Designing a minibinder against cypemycin methyltransferase

The target was bacterial cypemycin methyltransferase.

Target sequence: MDSDMWDERYSTKEYVWAIEPNQFVKEHLGSLTPGTAIDLGAGEGRNAVWLASLGWQVTAVDFSAVALEKGEKLAADHEVSVNFEQGDARTYQASEPVDLVVLSYLQLPTADQTVILDHAKTWVRPGGILFVIAHDESNIENGYGGPPSIEVCYTVDRTVSALEGLDIVTADVAERTVETPDGPQIALDTLVVATHPSDTTR

Starting binder sequence: QSEREENIKMLKAFLKRIERQLKDLKKMYEIFKAKGVKTKEDKIIHERYKDKIEEHEEMIEILKEKIKTGEPMTEDEFYYAAQLLS

This is the structural model for those sequences.
Amino acid sequence: MDSDMWDERYSTKEYVWAIEPNQFVKEHLGSLTPGTAIDLGAGEGRNAVWLASLGWQVTAVDFSAVALEKGEKLAADHEVSVNFEQGDARTYQASEPVDLVVLSYLQLPTADQTVILDHAKTWVRPGGILFVIAHDESNIENGYGGPPSIEVCYTVDRTVSALEGLDIVTADVAERTVETPDGPQIALDTLVVATHPSDTTR
Amino acid sequence: QSEREENIKMLKAFLKRIERQLKDLKKMYEIFKAKGVKTKEDKIIHERYKDKIEEHEEMIEILKEKIKTGEPMTEDEFYYAAQLLS
Repeated sequence: MDSDMWDERYSTKEYVWAIEPNQFVKEHLGSLTPGTAIDLGAGEGRNAVWLASLGWQVTAVDFSAVALEKGEKLAADHEVSVNFEQGDARTYQASEPVDLVVLSYLQLPTADQTVILDHAKTWVRPGGILFVIAHDESNIENGYGGPPSIEVCYTVDRTVSALEGLDIVTADVAERTVETPDGPQIALDTLVVATHPSDTTR
Repeated sequence: QSEREENIKMLKAFLKRIERQLKDLKKMYEIFKAKGVKTKEDKIIHERYKDKIEEHEEMIEILKEKIKTGEPMTEDEFYYAAQLLS
């Protein structure tokens, strides 16, 4: 490992995250026209704050009051406004349809994953997007990081099945580079991007 | 009985992964600090490191206690542990 390369190409900022989300969130969501969004299982609000910085009107939902407190601080530090709501992803109900629903590393038991996706797909406005990124089952044996319990990992097939009725744009086990002190490592993610059918689909 | 054994095995698996992540986090923090904490962005990142280290240390203590007592993680604790590893 060449330690001199750490200073420039290895971002200590990305390791602990400041505002920019991971590669796939940025790639798929960063050029969308801002509208309304729900970040379901927002945690400390990394995605929510980033989306808000792009002009999105974001509702960030998480069950942890502690995580939401940290999210409020993060939003203030970055001078953006996010609507932080304490709620259980399994029972949360959107008050109105939205343009974007994000589930990012919402690592719940598989039965809960199905319930949550079945609910969340109904919140997406026609032409809107539902975005899922999460640790894939294959990551346990073949990838870096993530939870060790298969019970809370996602699969592409199960996720796509739960999103029946939406148009699947992307469904893949994506490779994500994670920078570590010992060099780059690869994590394996379930990546599914779905859209609510529109009049102009071809 | 076998459910208790599976639970403890799972607790140890989480502990091992969080301990590894904490080790890496502390090493990255030292590299970050060596560059100097000068800008507003640097100060935000500095506080993020401190927060993440504290969170990992707290979860490690929880996991060690659960392993000692044999008690499972609550749903909230399980979710939080999984989020730390994300």

All structures and outcomes were computed rather than measured, so each statement about binding is a prediction from a modeled interface.

Design 1. His46Gly + Gln83Arg ranked level with the starting binder, which remained the running best. Binder Gln83, in helix 3, had only grazed target Tyr105, Leu106 and Gln107, whereas arginine formed a salt bridge with target Asp62. Position 46 made no stable contact either way. The new charge pair brought no net benefit, possibly because glycine, a poor helix former, offset it.

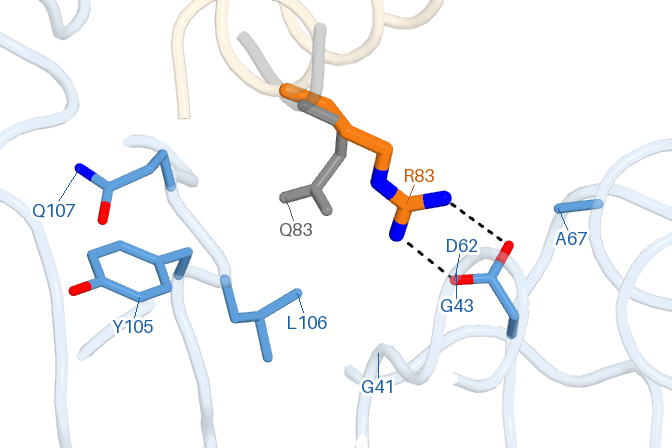
Binder Gln83Arg near target Asp62 and Tyr105, with the old side chain gray, the new one orange and target residues blue. In every panel, a dashed line is a polar contact in that particular model; the discussion ignores those that don't recur across predictions.

Design 2. Asp24Ile + Glu55Lys ranked far lower than the running best. In helix 1, isoleucine still touched target Pro181 but could not keep the aspartate's hydrogen bond to target Tyr144. In helix 2, the charge reversal traded a salt bridge with target Lys70 for one with target Glu44, leaving two lysines close together. Either mutation could have caused the drop.

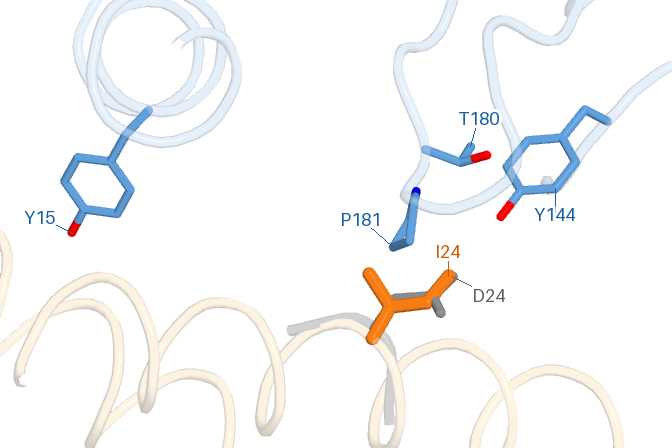
Binder Asp24Ile beside target Tyr144 and Pro181.

Design 3. With Lys27Arg + Phe78Trp + Tyr79Phe + Leu85Arg, predicted affinity fell sharply. The binder could not be placed reliably, so its new contacts were unknown. Previously, Lys27 had touched target Pro181, Phe78 had covered target Ser149 and Val152, Tyr79 had hydrogen-bonded to target Asp62, and Leu85 had rested against target Gly146 and Pro147. Added bulk, a missing hydroxyl or a misplaced charge might each have been disruptive.

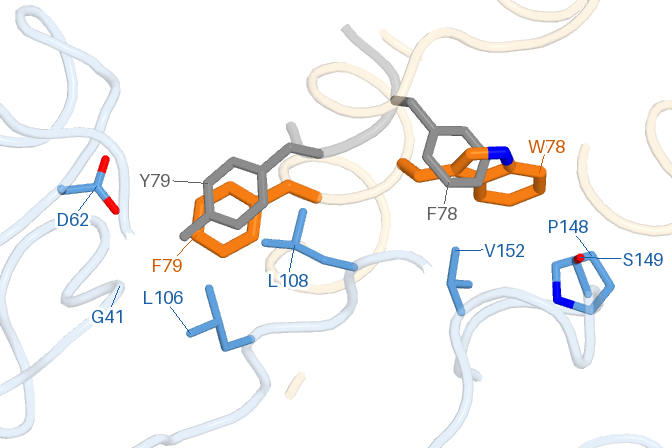
Binder Phe78Trp + Tyr79Phe with target Asp62, Leu108, Ser149 and Val152.

Design 4. Thr39Ile + Ala82Val outperformed the starting binder in silico and became the running best. Binder Ala82 had scarcely reached target Gln107 and Pro147, while the larger valine sat against both and against target Val152. Loop position 39 had no lasting contact before or after. Better filling of a small, partly nonpolar site seemed the likeliest reason, although valine was never tested alone.

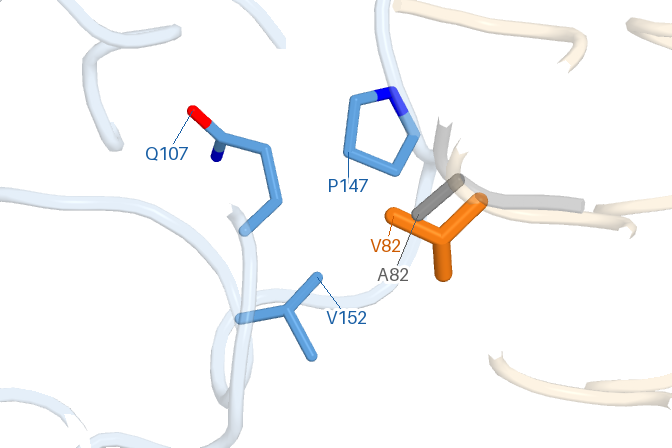
Binder Ala82Val among target Gln107, Pro147 and Val152.

Design 5. Asp42Trp + Gln83Arg was superior by the score, and both mutations were carried forward. Binder position 42 exchanged a salt bridge with target Lys13 for a glancing contact with target Tyr10, and Arg83 again paired with target Asp62. The binder shifted, bringing helix 3 against target Pro109 and Glu151. Since the same arginine had brought no gain in design 1, the accompanying mutations probably mattered.

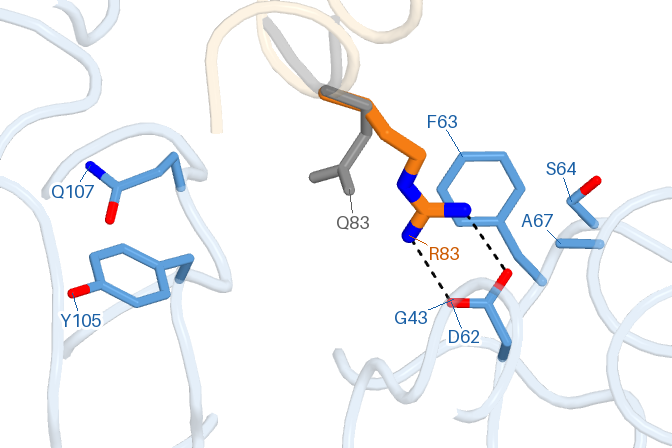
Binder Gln83Arg near target Gly43, Asp62 and Phe63.

Design 6. Met28Leu + Ile62Val left predicted affinity about unchanged and was not kept. Leucine preserved the methionine's contact with target Pro181 and added target Tyr10, while binder position 62 stayed off the interface. Both swaps conserved nonpolar character, which probably made them easy to accommodate.

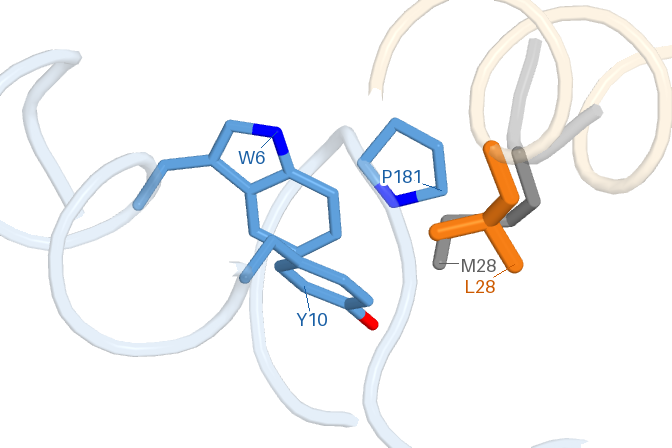
Binder Met28Leu with target Trp6, Tyr10 and Pro181.

Design 7. Met28Leu + Lys35His + Lys52Arg + Arg83Lys roughly tied with the running best, which stayed in place. Binder Leu28 still met target Pro181, and position 35 still only skimmed target Asp7. Arg52 retained the salt bridge to target Glu44 and also leaned on target Trp17. Lys83 hardly reached target Asp62, suggesting that this bridge was dispensable or that the other changes compensated.

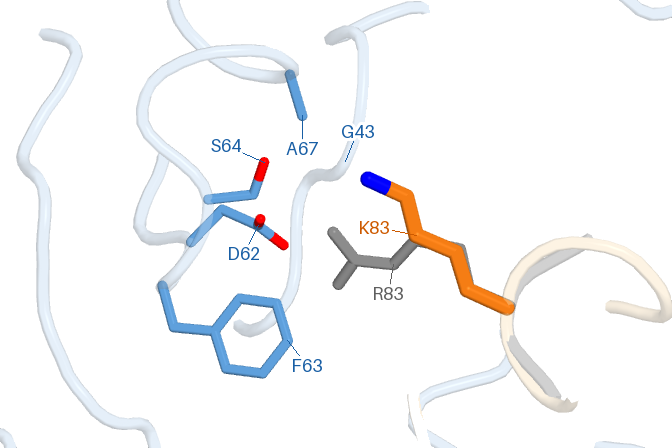
Binder Arg83Lys beside target Asp62 and Ser64.

Design 8. Ile31Val + Ile44Glu made no clear difference by the score and was set aside. Binder Val31 settled against target Trp6, which isoleucine had only brushed. Glu44 turned faint contacts into a hydrogen bond with target His78 but put its negative charge near target Asp77. Attraction and repulsion may have canceled.

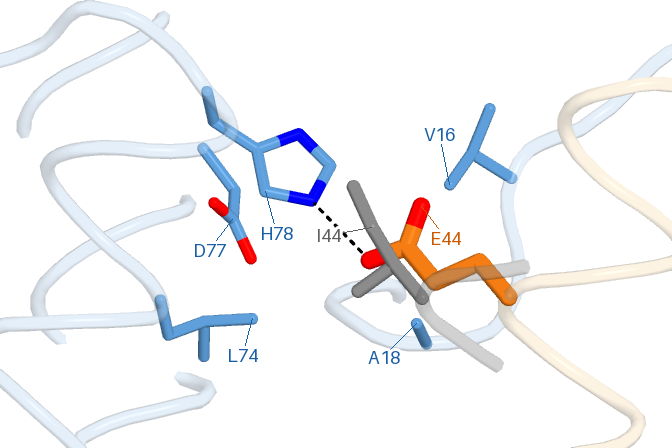
Binder Ile44Glu near target Asp77 and His78.

Design 9. Lys38Glu + Asp51Glu performed much like the running best in silico and did not replace it. Binder position 38 made no stable contact with either charge. At position 51, the longer glutamate converted a marginal contact with target Lys70 into a salt bridge, but also approached target Glu44. These opposite charges lay so close together that attracting one apparently meant repelling the other.

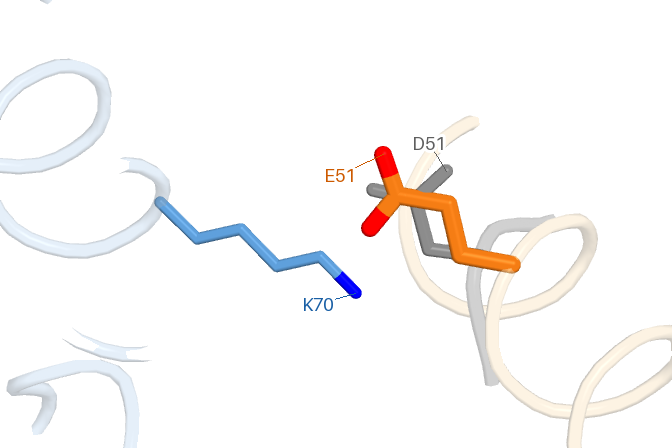
Binder Asp51Glu beside target Lys70.

Design 10. Lys27Gly + Lys38Glu + Glu41Thr + Lys43Gly gave stronger predicted binding and became the running best. Binder Thr41 hydrogen-bonded to target Asp7, where glutamate had had no stable partner; a neutral hydroxyl generally suits an acidic neighbor better than another acid does. Gly27 gave up a salt bridge with target Asp182, and positions 38 and 43 remained unengaged. The binder also moved, drawing helix 1 against target Val16 and Thr180. No single mutation could be credited.

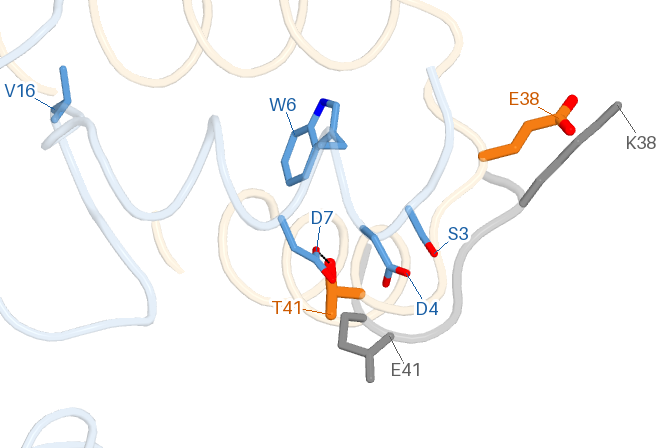
Binder Lys38Glu + Glu41Thr with target Ser3, Trp6 and Asp7.

Design 11. Lys40His + Phe78Ile underperformed the new running best in silico. The ring of binder Phe78 had lain against target Ser149 and Val152, but the shorter isoleucine held neither. His40 lost the lysine's faint contacts with target Ser3 and Asp7, and the binder shifted. Loss of the aromatic packing was the more plausible cause, though it was not isolated.

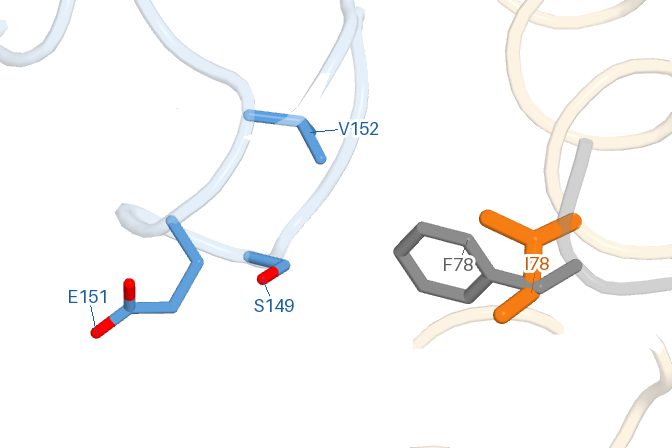
Binder Phe78Ile near target Ser149 and Val152.

Design 12. For Arg17Gln + Met28Leu, predicted binding was about the same, and the running best stood. Binder Arg17 had hydrogen-bonded to the backbone of target Ile140, Gly145 and Gly146. Glutamine, also a donor, kept the bonds to the glycines, perhaps the part that mattered most. Leu28 stayed on target Thr180 and Pro181 while exchanging target Tyr15 for Trp6 and Glu179.

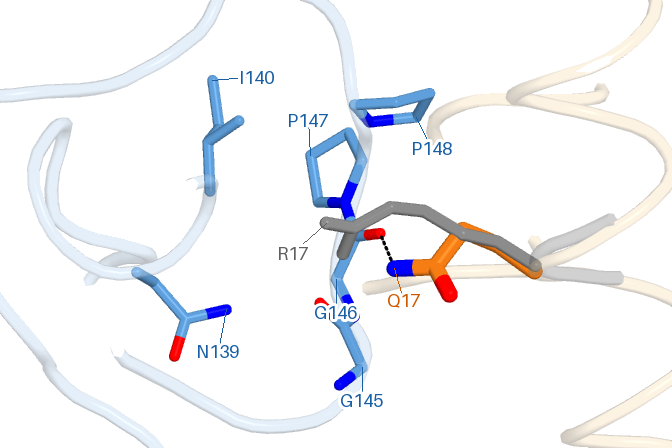
Binder Arg17Gln beside target Ile140, Gly145 and Gly146.

Design 13. Gln21Arg + Glu55Ala was inferior by the score. Binder Arg21 lay against target Tyr144, which glutamine had only grazed. Ala55 lost the salt bridge to target Lys70, along with the unfavorable closeness to target Glu44, and helix 1 lost packing against target Tyr15 and Val16. As in design 2, removing binder Glu55 accompanied a decline, but a second mutation again obscured the cause.

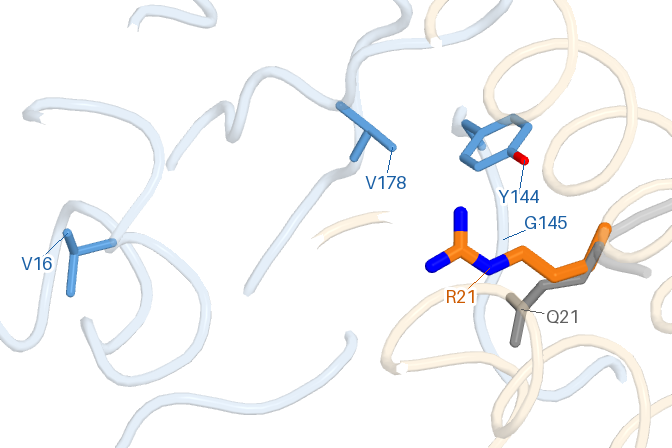
Binder Gln21Arg with target Val16, Tyr144 and Gly145.

Design 14. Arg17Tyr + Thr41Val ranked lower. Binder Tyr17 still touched target Pro148 but made none of the arginine's backbone hydrogen bonds. Valine, shaped like threonine but lacking its hydroxyl, lost the bond to target Asp7 and met target Glu14 instead as the binder moved. Nonpolar contact apparently did not make up for the polar bonds.

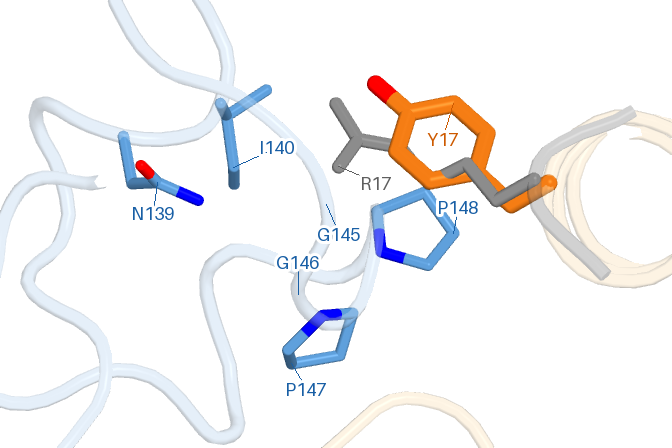
Binder Arg17Tyr near target Gly145, Gly146 and Pro148.

Design 15. With Arg17Met + Leu85Tyr, predicted binding was much weaker. Methionine touched target Gly145 and Pro148 but had no side-chain donor for their loop. Binder Tyr85 kept the backbone bond to target His135 and reached Pro148, yet lost the leucine's backbone bond to target Gly146. Helices 1 and 3 thus both lost hydrogen bonds to the same loop, which may explain the size of the fall.

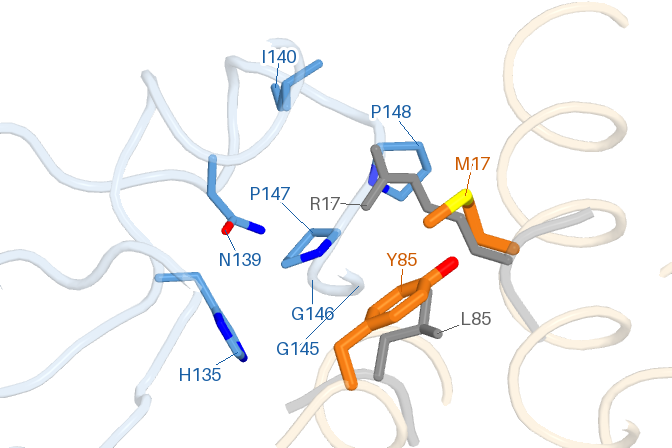
Binder Arg17Met + Leu85Tyr around target His135, Gly146, Pro147 and Pro148.

Design 16. Phe14Met + Arg83Leu lowered predicted affinity. Binder Phe14 had spanned target Pro148 and Ser149, whereas methionine held only the proline. Leu83 touched target Gly43 but could not pair with target Asp62, and the binder shifted. Because design 7 had tolerated losing that bridge, the cause may have been the missing ring or a nonpolar side chain near an acid.

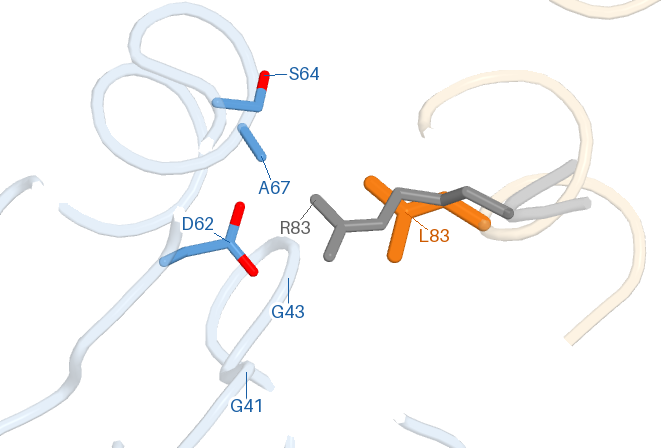
Binder Arg83Leu beside target Gly43 and Asp62.

Design 17. Arg48Lys + Val82Tyr was far inferior by the score. Binder Lys48 lost the arginine's contact with target Trp17 and only skimmed target Ala18. Tyr82 retained target Pro147 and Val152 but not Gln107, while the binder moved and helix 1 lost contacts with target Pro148 and Ser149. Tyrosine was probably too large for a site that had accepted alanine and valine, though Lys48 may have contributed.

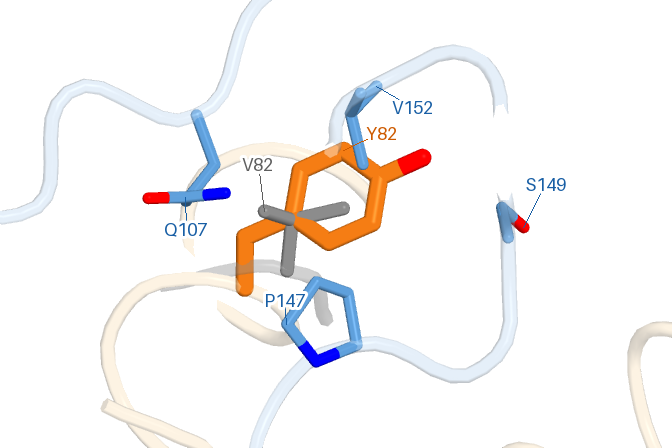
Binder Val82Tyr among target Gln107, Pro147 and Val152.

Design 18. Phe32Leu + Ile45Val ranked about equal to the running best and was not adopted. Binder Leu32 gave up the ring's contacts with target Tyr10 and Tyr15 and only brushed target Glu14. Val45 met target Ala18, where isoleucine had had no regular partner. The aromatic contacts here seemed either minor or replaceable.

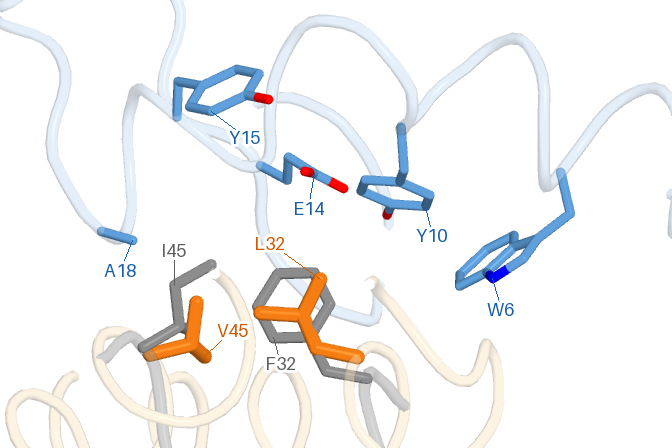
Binder Phe32Leu + Ile45Val with target Tyr10, Tyr15 and Ala18.

The overall best was design 10, which ranked far higher than the starting binder. It combined Thr39Ile + Ala82Val, Asp42Trp + Gln83Arg, and Lys27Gly + Lys38Glu + Glu41Thr + Lys43Gly, and its interface was predicted with confidence.

Final binder sequence: QSEREENIKMLKAFLKRIERQLKDLKGMYEIFKAKGVEIKTWGIIHERYKDKIEEHEEMIEILKEKIKTGEPMTEDEFYYAVRLLS

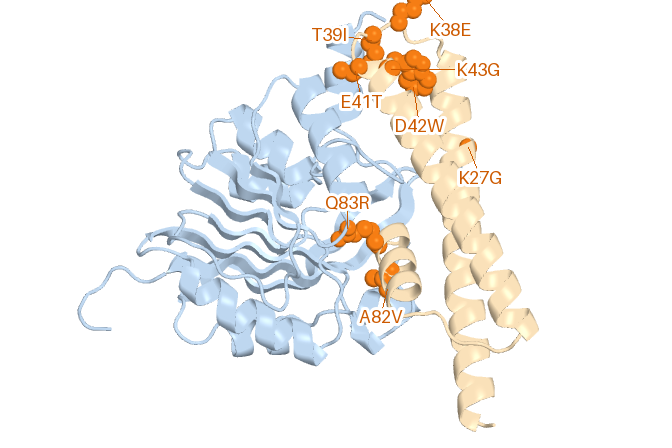
The final complex, with the target pale blue, the binder pale orange and side chains that differ from the start as orange spheres.

The predictions favored, above all, a close hold on the target loop from Tyr144 to Ser149, although mutations came in groups and individual roles remained inferences. On the binder, this meant a hydrogen-bond donor at position 17 (arginine or glutamine), phenylalanine at 14 and 78, a compact nonpolar valine at 82, and leucine at 85 with its backbone bonded to target Gly146.

Around that core, the favored design paired binder Asp24 with target Tyr144, binder Thr41 with target Asp7, binder Arg48 with target Trp17 and binder Glu55 with target Lys70. It also kept a positive side chain at binder position 83, near target Asp62. Binder positions 28, 31, 32 and 45 tolerated the nonpolar swaps tried.

The predictions argued against bulky rings at binder positions 82 and 85, and against replacing polar partners at 17, 24, 41, 55 or 83 with largely nonpolar side chains. They also gave no reason to add a charge that gains a partner only by approaching a like charge.